# Reading a nanobody interface on a PqqD family protein

The surface this nanobody covers combines an exposed strand with a largely hydrophobic patch between neighboring helices. It belongs to the target, a PqqD family protein from Planctobacterium marinum. Nothing here was measured in the laboratory: both the structures and the effects on binding were computed.

Target sequence: MGLVRQHNMENYNIALHSIVTHSGDHIASELDNEVVMMSIEQGEYYGLGRIGSAIWRLIAEPTKVEDVVSHLTGVYNVSFNQCQEETLAFIQHLNDKGLILICD

Starting nanobody: EVQLVESGGGLVQTGGSLRLSCTASGSISSFDSMGWYRQVPGTQYELVAGIYVFNFLSYEDSVKGRFTISRDNAKNTLYLQMNSLKPEDTGMYYCAGKHRSTGRDSWGQGTQVTVSS

Modelled complex:
Amino acid sequence: MGLVRQHNMENYNIALHSIVTHSGDHIASELDNEVVMMSIEQGEYYGLGRIGSAIWRLIAEPTKVEDVVSHLTGVYNVSFNQCQEETLAFIQHLNDKGLILICD
Amino acid sequence: EVQLVESGGGLVQTGGSLRLSCTASGSISSFDSMGWYRQVPGTQYELVAGIYVFNFLSYEDSVKGRFTISRDNAKNTLYLQMNSLKPEDTGMYYCAGKHRSTGRDSWGQGTQVTVSS
């Protein structure tokens, strides 16, 4: 039951059609309604912030990235293009840290 | 071309504190991510702390609870507050940022931190 990661991909980029969820390769808790996480394998500690925590909760189940963007633009007063760009970058950072899985 | 210049390093005793500053020649909003790296001579660079979009923060486990990364966009400055310093924290500290538009990295020239026992 080890972590199932993408293999054979050297330059995997998150896209709007990507479906993502938690990898389970972490210990997570909440502090003052924000998610904090620790990766023992990577020796790192993370704080997701307010918006990052909202995204993290949305992808607890497999979720399409474009649906995450739509949700955020419906809740926060932000421009659609900036929201899309920043959400893609954020989810890419989660993938780079091994915190999410990309579902096929 | 945004240039990064670190300051605030120095010699401090174990248990002491230092605050590193990284001032950019332009807007730090142009970076998709920024961070502080350190290197002991003859070793690889290690990421000490990072700040990403949506204020997503990362810390290397050995500095958890002792170091705090922050930024002030109005001053185009990234900070690293270092408390409870240990001799193991000794090294050259670099500020770096990844440009959103190009994906290229900008690096400062570094500031030396030396923690005596």

Residues are numbered sequentially along each chain, without an antibody numbering scheme. In the starting model, the binder's CDR2 and adjoining framework ran along the target's strand from Gly43 to Gly47 and reached the helices around Ile51 and Phe90. Each design was made from the best design so far and compared with it.

## 1. Y59W

The predicted effect of Y59W, in CDR2, was positive. Tyr59 had made a backbone hydrogen bond with the target's Tyr45. Tryptophan kept it and added packing against target Tyr45 and Tyr46, although binder Phe56 lost contact with target His93. The broader ring probably covered the aromatic strand better, and the swap was kept.

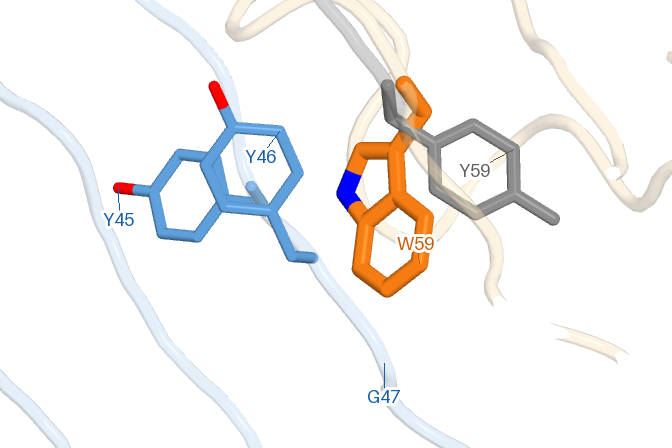
Y59W beside target Tyr45, Tyr46 and Gly47, with the old side chain gray, the new one orange and target residues blue. These views use one predicted model apiece and draw its polar contacts as dashes; the description keeps to bonds found in a majority of the models.

## 2. F54D and F56Y

Together, the CDR2 swaps F54D and F56Y were predicted to weaken binding greatly, and no reliable pose emerged. Phe54 had rested against target Ile51, Ile55, Glu86, Thr87 and Phe90, and Phe56 against Tyr46, Leu48, Phe90 and Leu94. Adding a charge and a hydroxyl to this mostly oily surface was plausibly costly, but this design could not separate their effects.

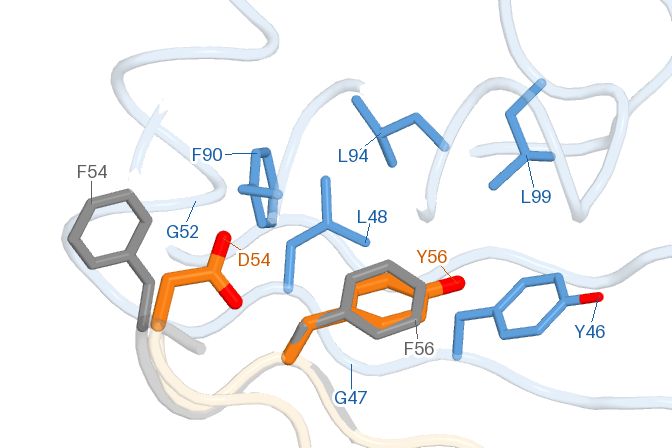
F54D and F56Y laid onto the earlier pose, near target Tyr46, Leu48, Phe90 and Leu94.

## 3. N55V

N55V, also in CDR2, was expected to hurt badly and left the placement uncertain. Asn55 had only grazed target Gly47, Leu48 and Gly49, so lost contacts explained little. Asparagine tolerates turn conformations that branched valine resists, and it may have been shaping the loop.

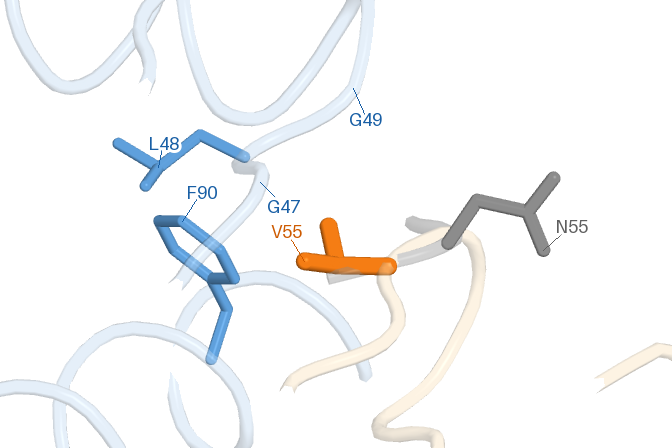
N55V laid onto the earlier pose, beside target Gly47, Leu48 and Gly49.

## 4. D105E

With D105E in CDR3, the nanobody was predicted to bind more tightly. Asp105 had no consistent target contact, while the longer glutamate just brushed target Gly2. Binder Phe56 also regained its packing on target His93. These small changes offered no clear explanation, but the swap was carried forward.

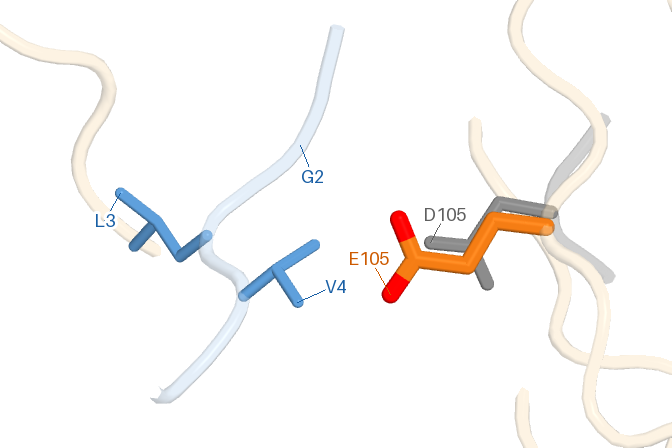
D105E near target Gly2, Leu3 and Val4.

## 5. F54L and N55Q

The CDR2 pair F54L and N55Q was inferior by the score. Leu54 still met target Ile51, Glu86 and Phe90 but no longer reached Ile55 or Thr87. Gln55 skimmed the same target residues as Asn55. The smaller leucine may have underfilled the space between the helices, though glutamine could also have disturbed the loop.

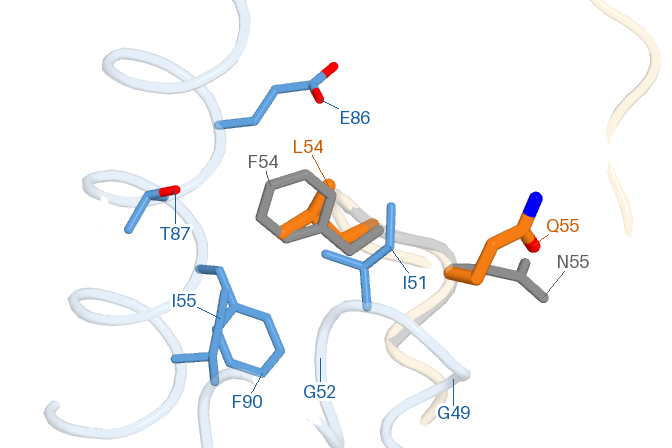
F54L and N55Q among target Gly49, Ile51, Ile55, Glu86, Thr87 and Phe90.

## 6. V53P

V53P in CDR2 was predicted to strengthen binding. Proline retained valine's packing on target Ala89 and Phe90 and extended it to His93. Its compact ring appeared to suit this helix face and may also have steadied the loop. It joined Trp59 and Glu105 in the best design so far.

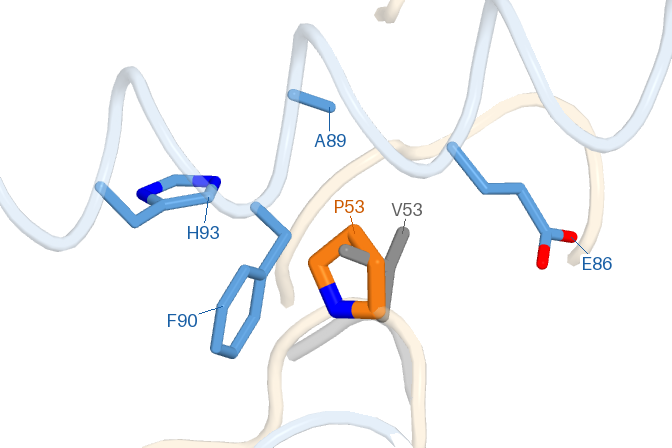
V53P against target Glu86, Ala89, Phe90 and His93.

## 7. Y52E

For Y52E in CDR2, the predicted effect was strongly negative, with no dependable pose. Tyr52 had lain against target His93 and hydrogen-bonded to Lys97. Glutamate might in principle pair with that lysine, but it is shorter and lacks a ring to cover the histidine, which may have mattered more.

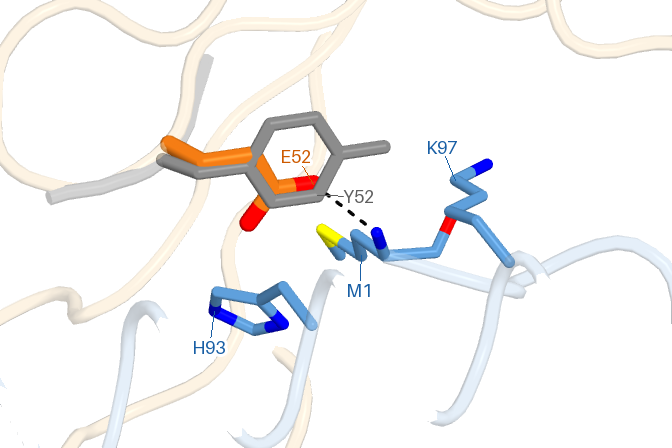
Y52E with target Met1, His93 and Lys97.

## 8. Y52W and F56I

Combining Y52W and F56I in CDR2 was expected to hurt greatly. Trp52 touched target Tyr46 and His93 but lacked the bond to Lys97. Ile56 kept target Leu48 and Phe90 and gained Gly52, while losing Tyr46, His93 and Leu94. The pose shifted, and binder Asp61 stopped packing on target Gly43. Either change in shape could have unsettled the fit.

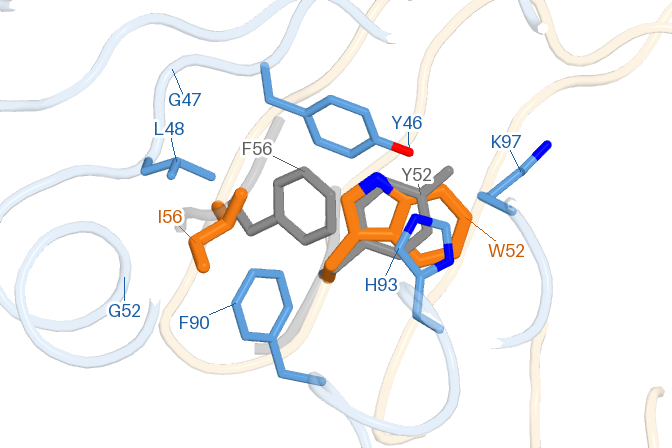
Y52W and F56I among target Tyr46, Leu48, Gly52, Phe90, His93 and Lys97.

## 9. F56L

The design carrying F56L in CDR2 was predicted to bind far more weakly. Leucine held on to target Leu48 and Phe90 but gave up Tyr46, His93 and Leu94. Binder Glu60 also came close to the like-charged target Glu44. Hydrophobicity alone seemed insufficient here without phenylalanine's reach and flat face.

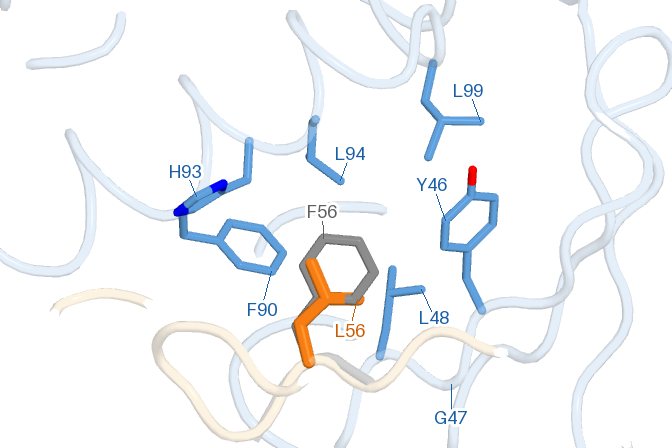
F56L among target Tyr46, Leu48, Phe90, His93 and Leu94.

## 10. S58N

S58N in CDR2 had a large negative predicted effect. Like serine, asparagine packed on target Tyr46, and it added a hydrogen bond to Glu44. Binder Phe56 also gained contact with target Lys97. The contacts did not explain the result, a reminder that an extra hydrogen bond need not improve a design.

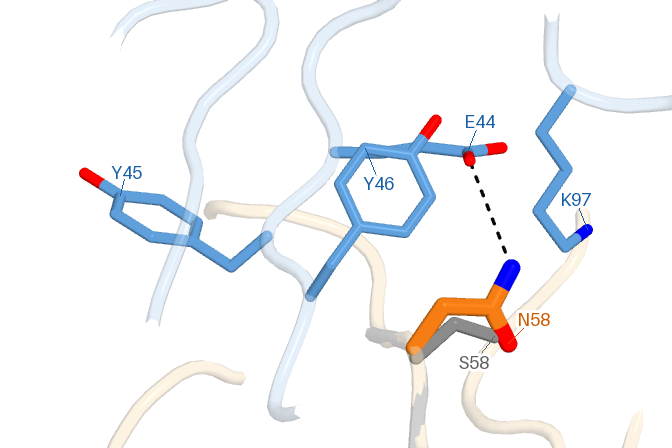
S58N beside target Glu44, Tyr45, Tyr46 and Lys97.

## 11. F56Y

On its own, F56Y was predicted to weaken binding sharply, and the complex could not be modelled with confidence. Tyrosine adds only a hydroxyl, which may have found neither room nor a partner in the target pocket lined by Leu48, Phe90 and Leu94. This swap could therefore have accounted for design 2 without any contribution from F54D.

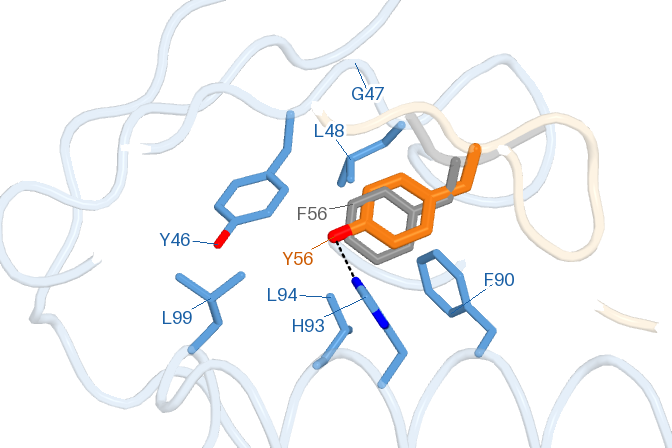
F56Y with target Tyr46, Leu48, Phe90, His93 and Leu94.

## 12. L57P

By the score, L57P in CDR2 was far inferior, and its pose was unresolved. Leu57 had formed a backbone hydrogen bond with target Gly47. Proline has no backbone NH to donate and restricts the chain's geometry, so it probably disrupted the strand pairing.

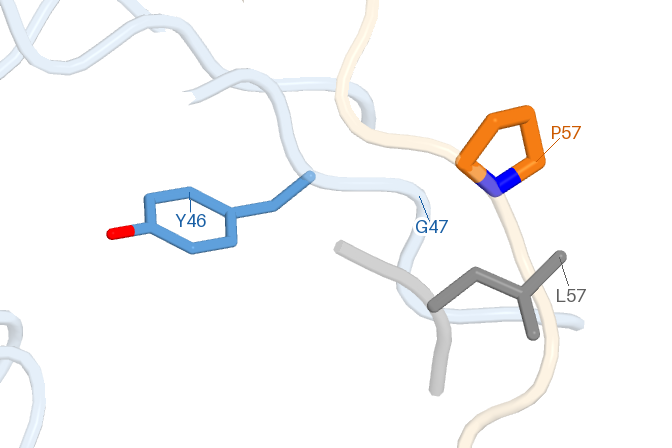
L57P laid onto the earlier pose, beside target Tyr46 and Gly47.

## 13. F56Q

F56Q was expected to hurt severely, and it gave no trustworthy placement. A flexible, polar amide replaced the CDR2 ring that had spanned target Tyr46, Leu48, Phe90, His93 and Leu94. Together with the leucine and tyrosine results, this suggested a pocket selective for both shape and nonpolar character.

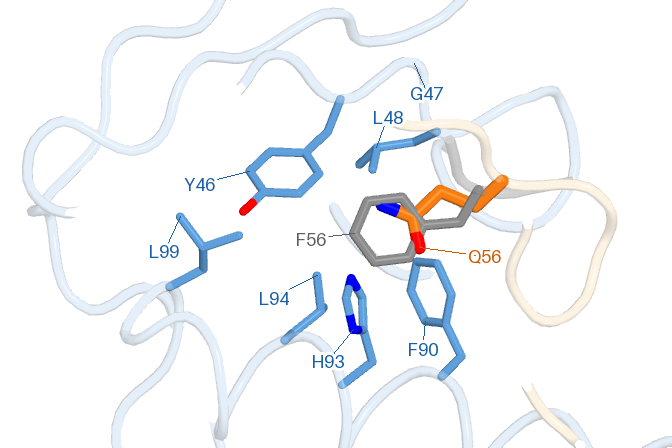
F56Q with target Tyr46, Leu48, Phe90, His93 and Leu94.

## 14. L57M

L57M left predicted binding essentially unchanged. Methionine preserved the backbone hydrogen bond to target Gly47, consistent with this CDR2 position working mainly through its main chain. Leucine stayed in the best design so far.

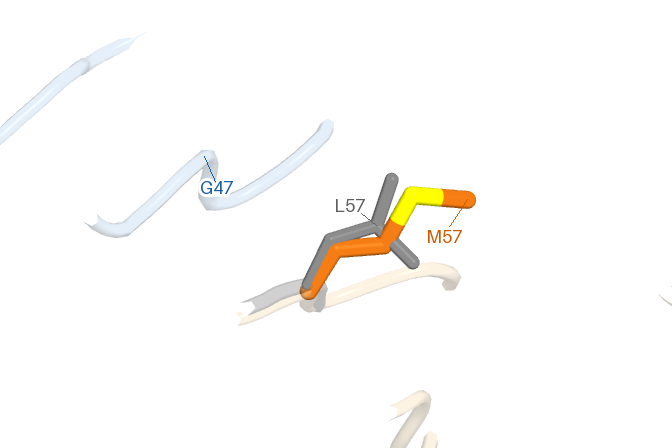
L57M beside target Gly47.

## 15. Y52Q

With Y52Q, the nanobody was predicted to bind more weakly. Glutamine still packed on target His93 but lost the hydrogen bond to Lys97, and binder Pro53 slipped off target Ala89. The neutral amide fared less badly than glutamate had, yet apparently could not match tyrosine's ring and reach.

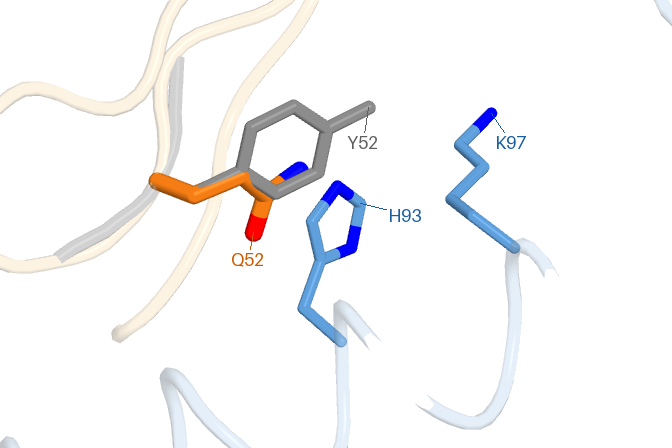
Y52Q near target His93 and Lys97.

## 16. L57D and R100G

L57D in CDR2 with R100G in CDR3 had a strongly negative predicted effect, and no convincing pose was found. Previously, Leu57 had paired with the backbone of target Gly47, and Arg100 had formed a salt bridge with target Glu85. Aspartate tends to disfavor strands and glycine cannot make that bridge, so either swap could have been responsible.

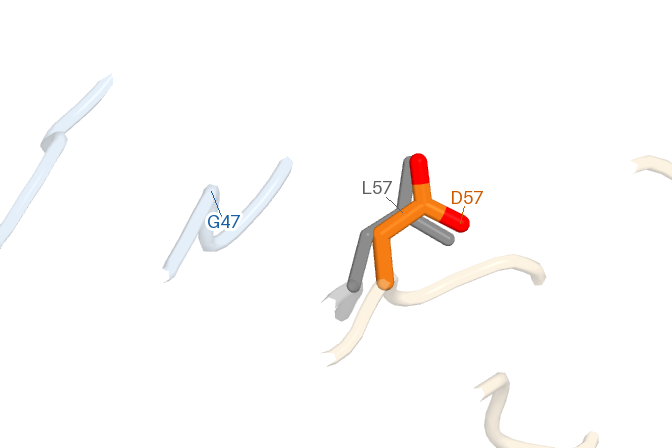
L57D laid onto the earlier pose, beside target Gly47.

## 17. D32E and S33A

The CDR1 swaps D32E and S33A were together expected to help. Asp32 had hydrogen-bonded to target His93, including through a backbone contact. The longer Glu32 lost that backbone bond but kept a hydrogen bond to His93 and added packing on Ala89. Ala33, like serine, only brushed His93, while binder Arg100 gained a salt bridge with target Glu86. Neither swap could be credited alone, and both were kept.

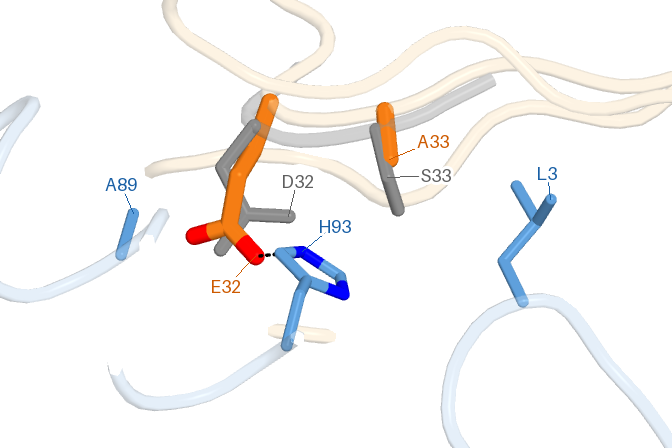
D32E and S33A near target Leu3, Ala89 and His93.

## The resulting nanobody

The best design overall carried D32E, S33A, V53P, Y59W and D105E. It was predicted to bind far more tightly than the starting nanobody, with a confidently modelled interface.

Final sequence: EVQLVESGGGLVQTGGSLRLSCTASGSISSFEAMGWYRQVPGTQYELVAGIYPFNFLSWEDSVKGRFTISRDNAKNTLYLQMNSLKPEDTGMYYCAGKHRSTGRESWGQGTQVTVSS

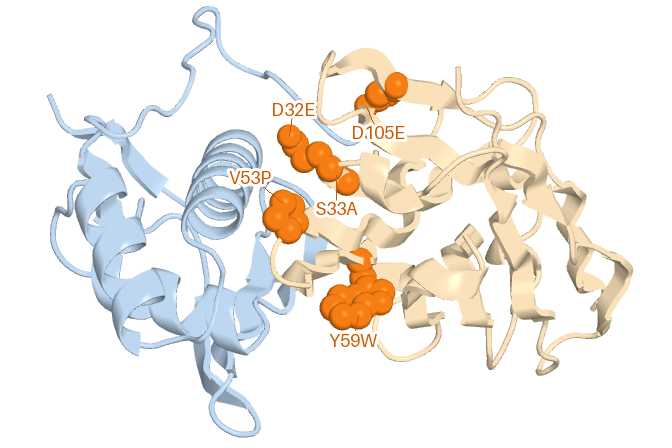
The final complex, with the target pale blue, the binder pale orange and side chains that differ from the start as orange spheres.

## What this target wants from a binder

The predictions favor a CDR2 that pairs with the target's strand while filling the patch between its helices. Binder Phe56 belongs in the pocket around target Leu48, Phe90 and Leu94, where smaller or more polar replacements all fared badly. Phe54 is worth keeping against target Ile51 and Ile55, although it was never changed alone. Around target His93, the models prefer compact Pro53 and a tyrosine at 52 that also reaches Lys97.

Along the strand, they favor intact backbone bonds from binder positions 57, 59 and 61 to target Gly47, Tyr45 and Gly43. Leucine or methionine suits 57, serine suits 58, and a broad tryptophan suits 59. At the edges, the favored design combines Glu32 and Ala33, places Arg100 by the target's acidic Glu85 and Glu86, and keeps Glu105 for reasons that remain unclear.

The predictions argue against proline at 57, valine at 55, asparagine at 58, and glutamate or glutamine at 52. Even a single added hydroxyl at 56 is expected to be costly.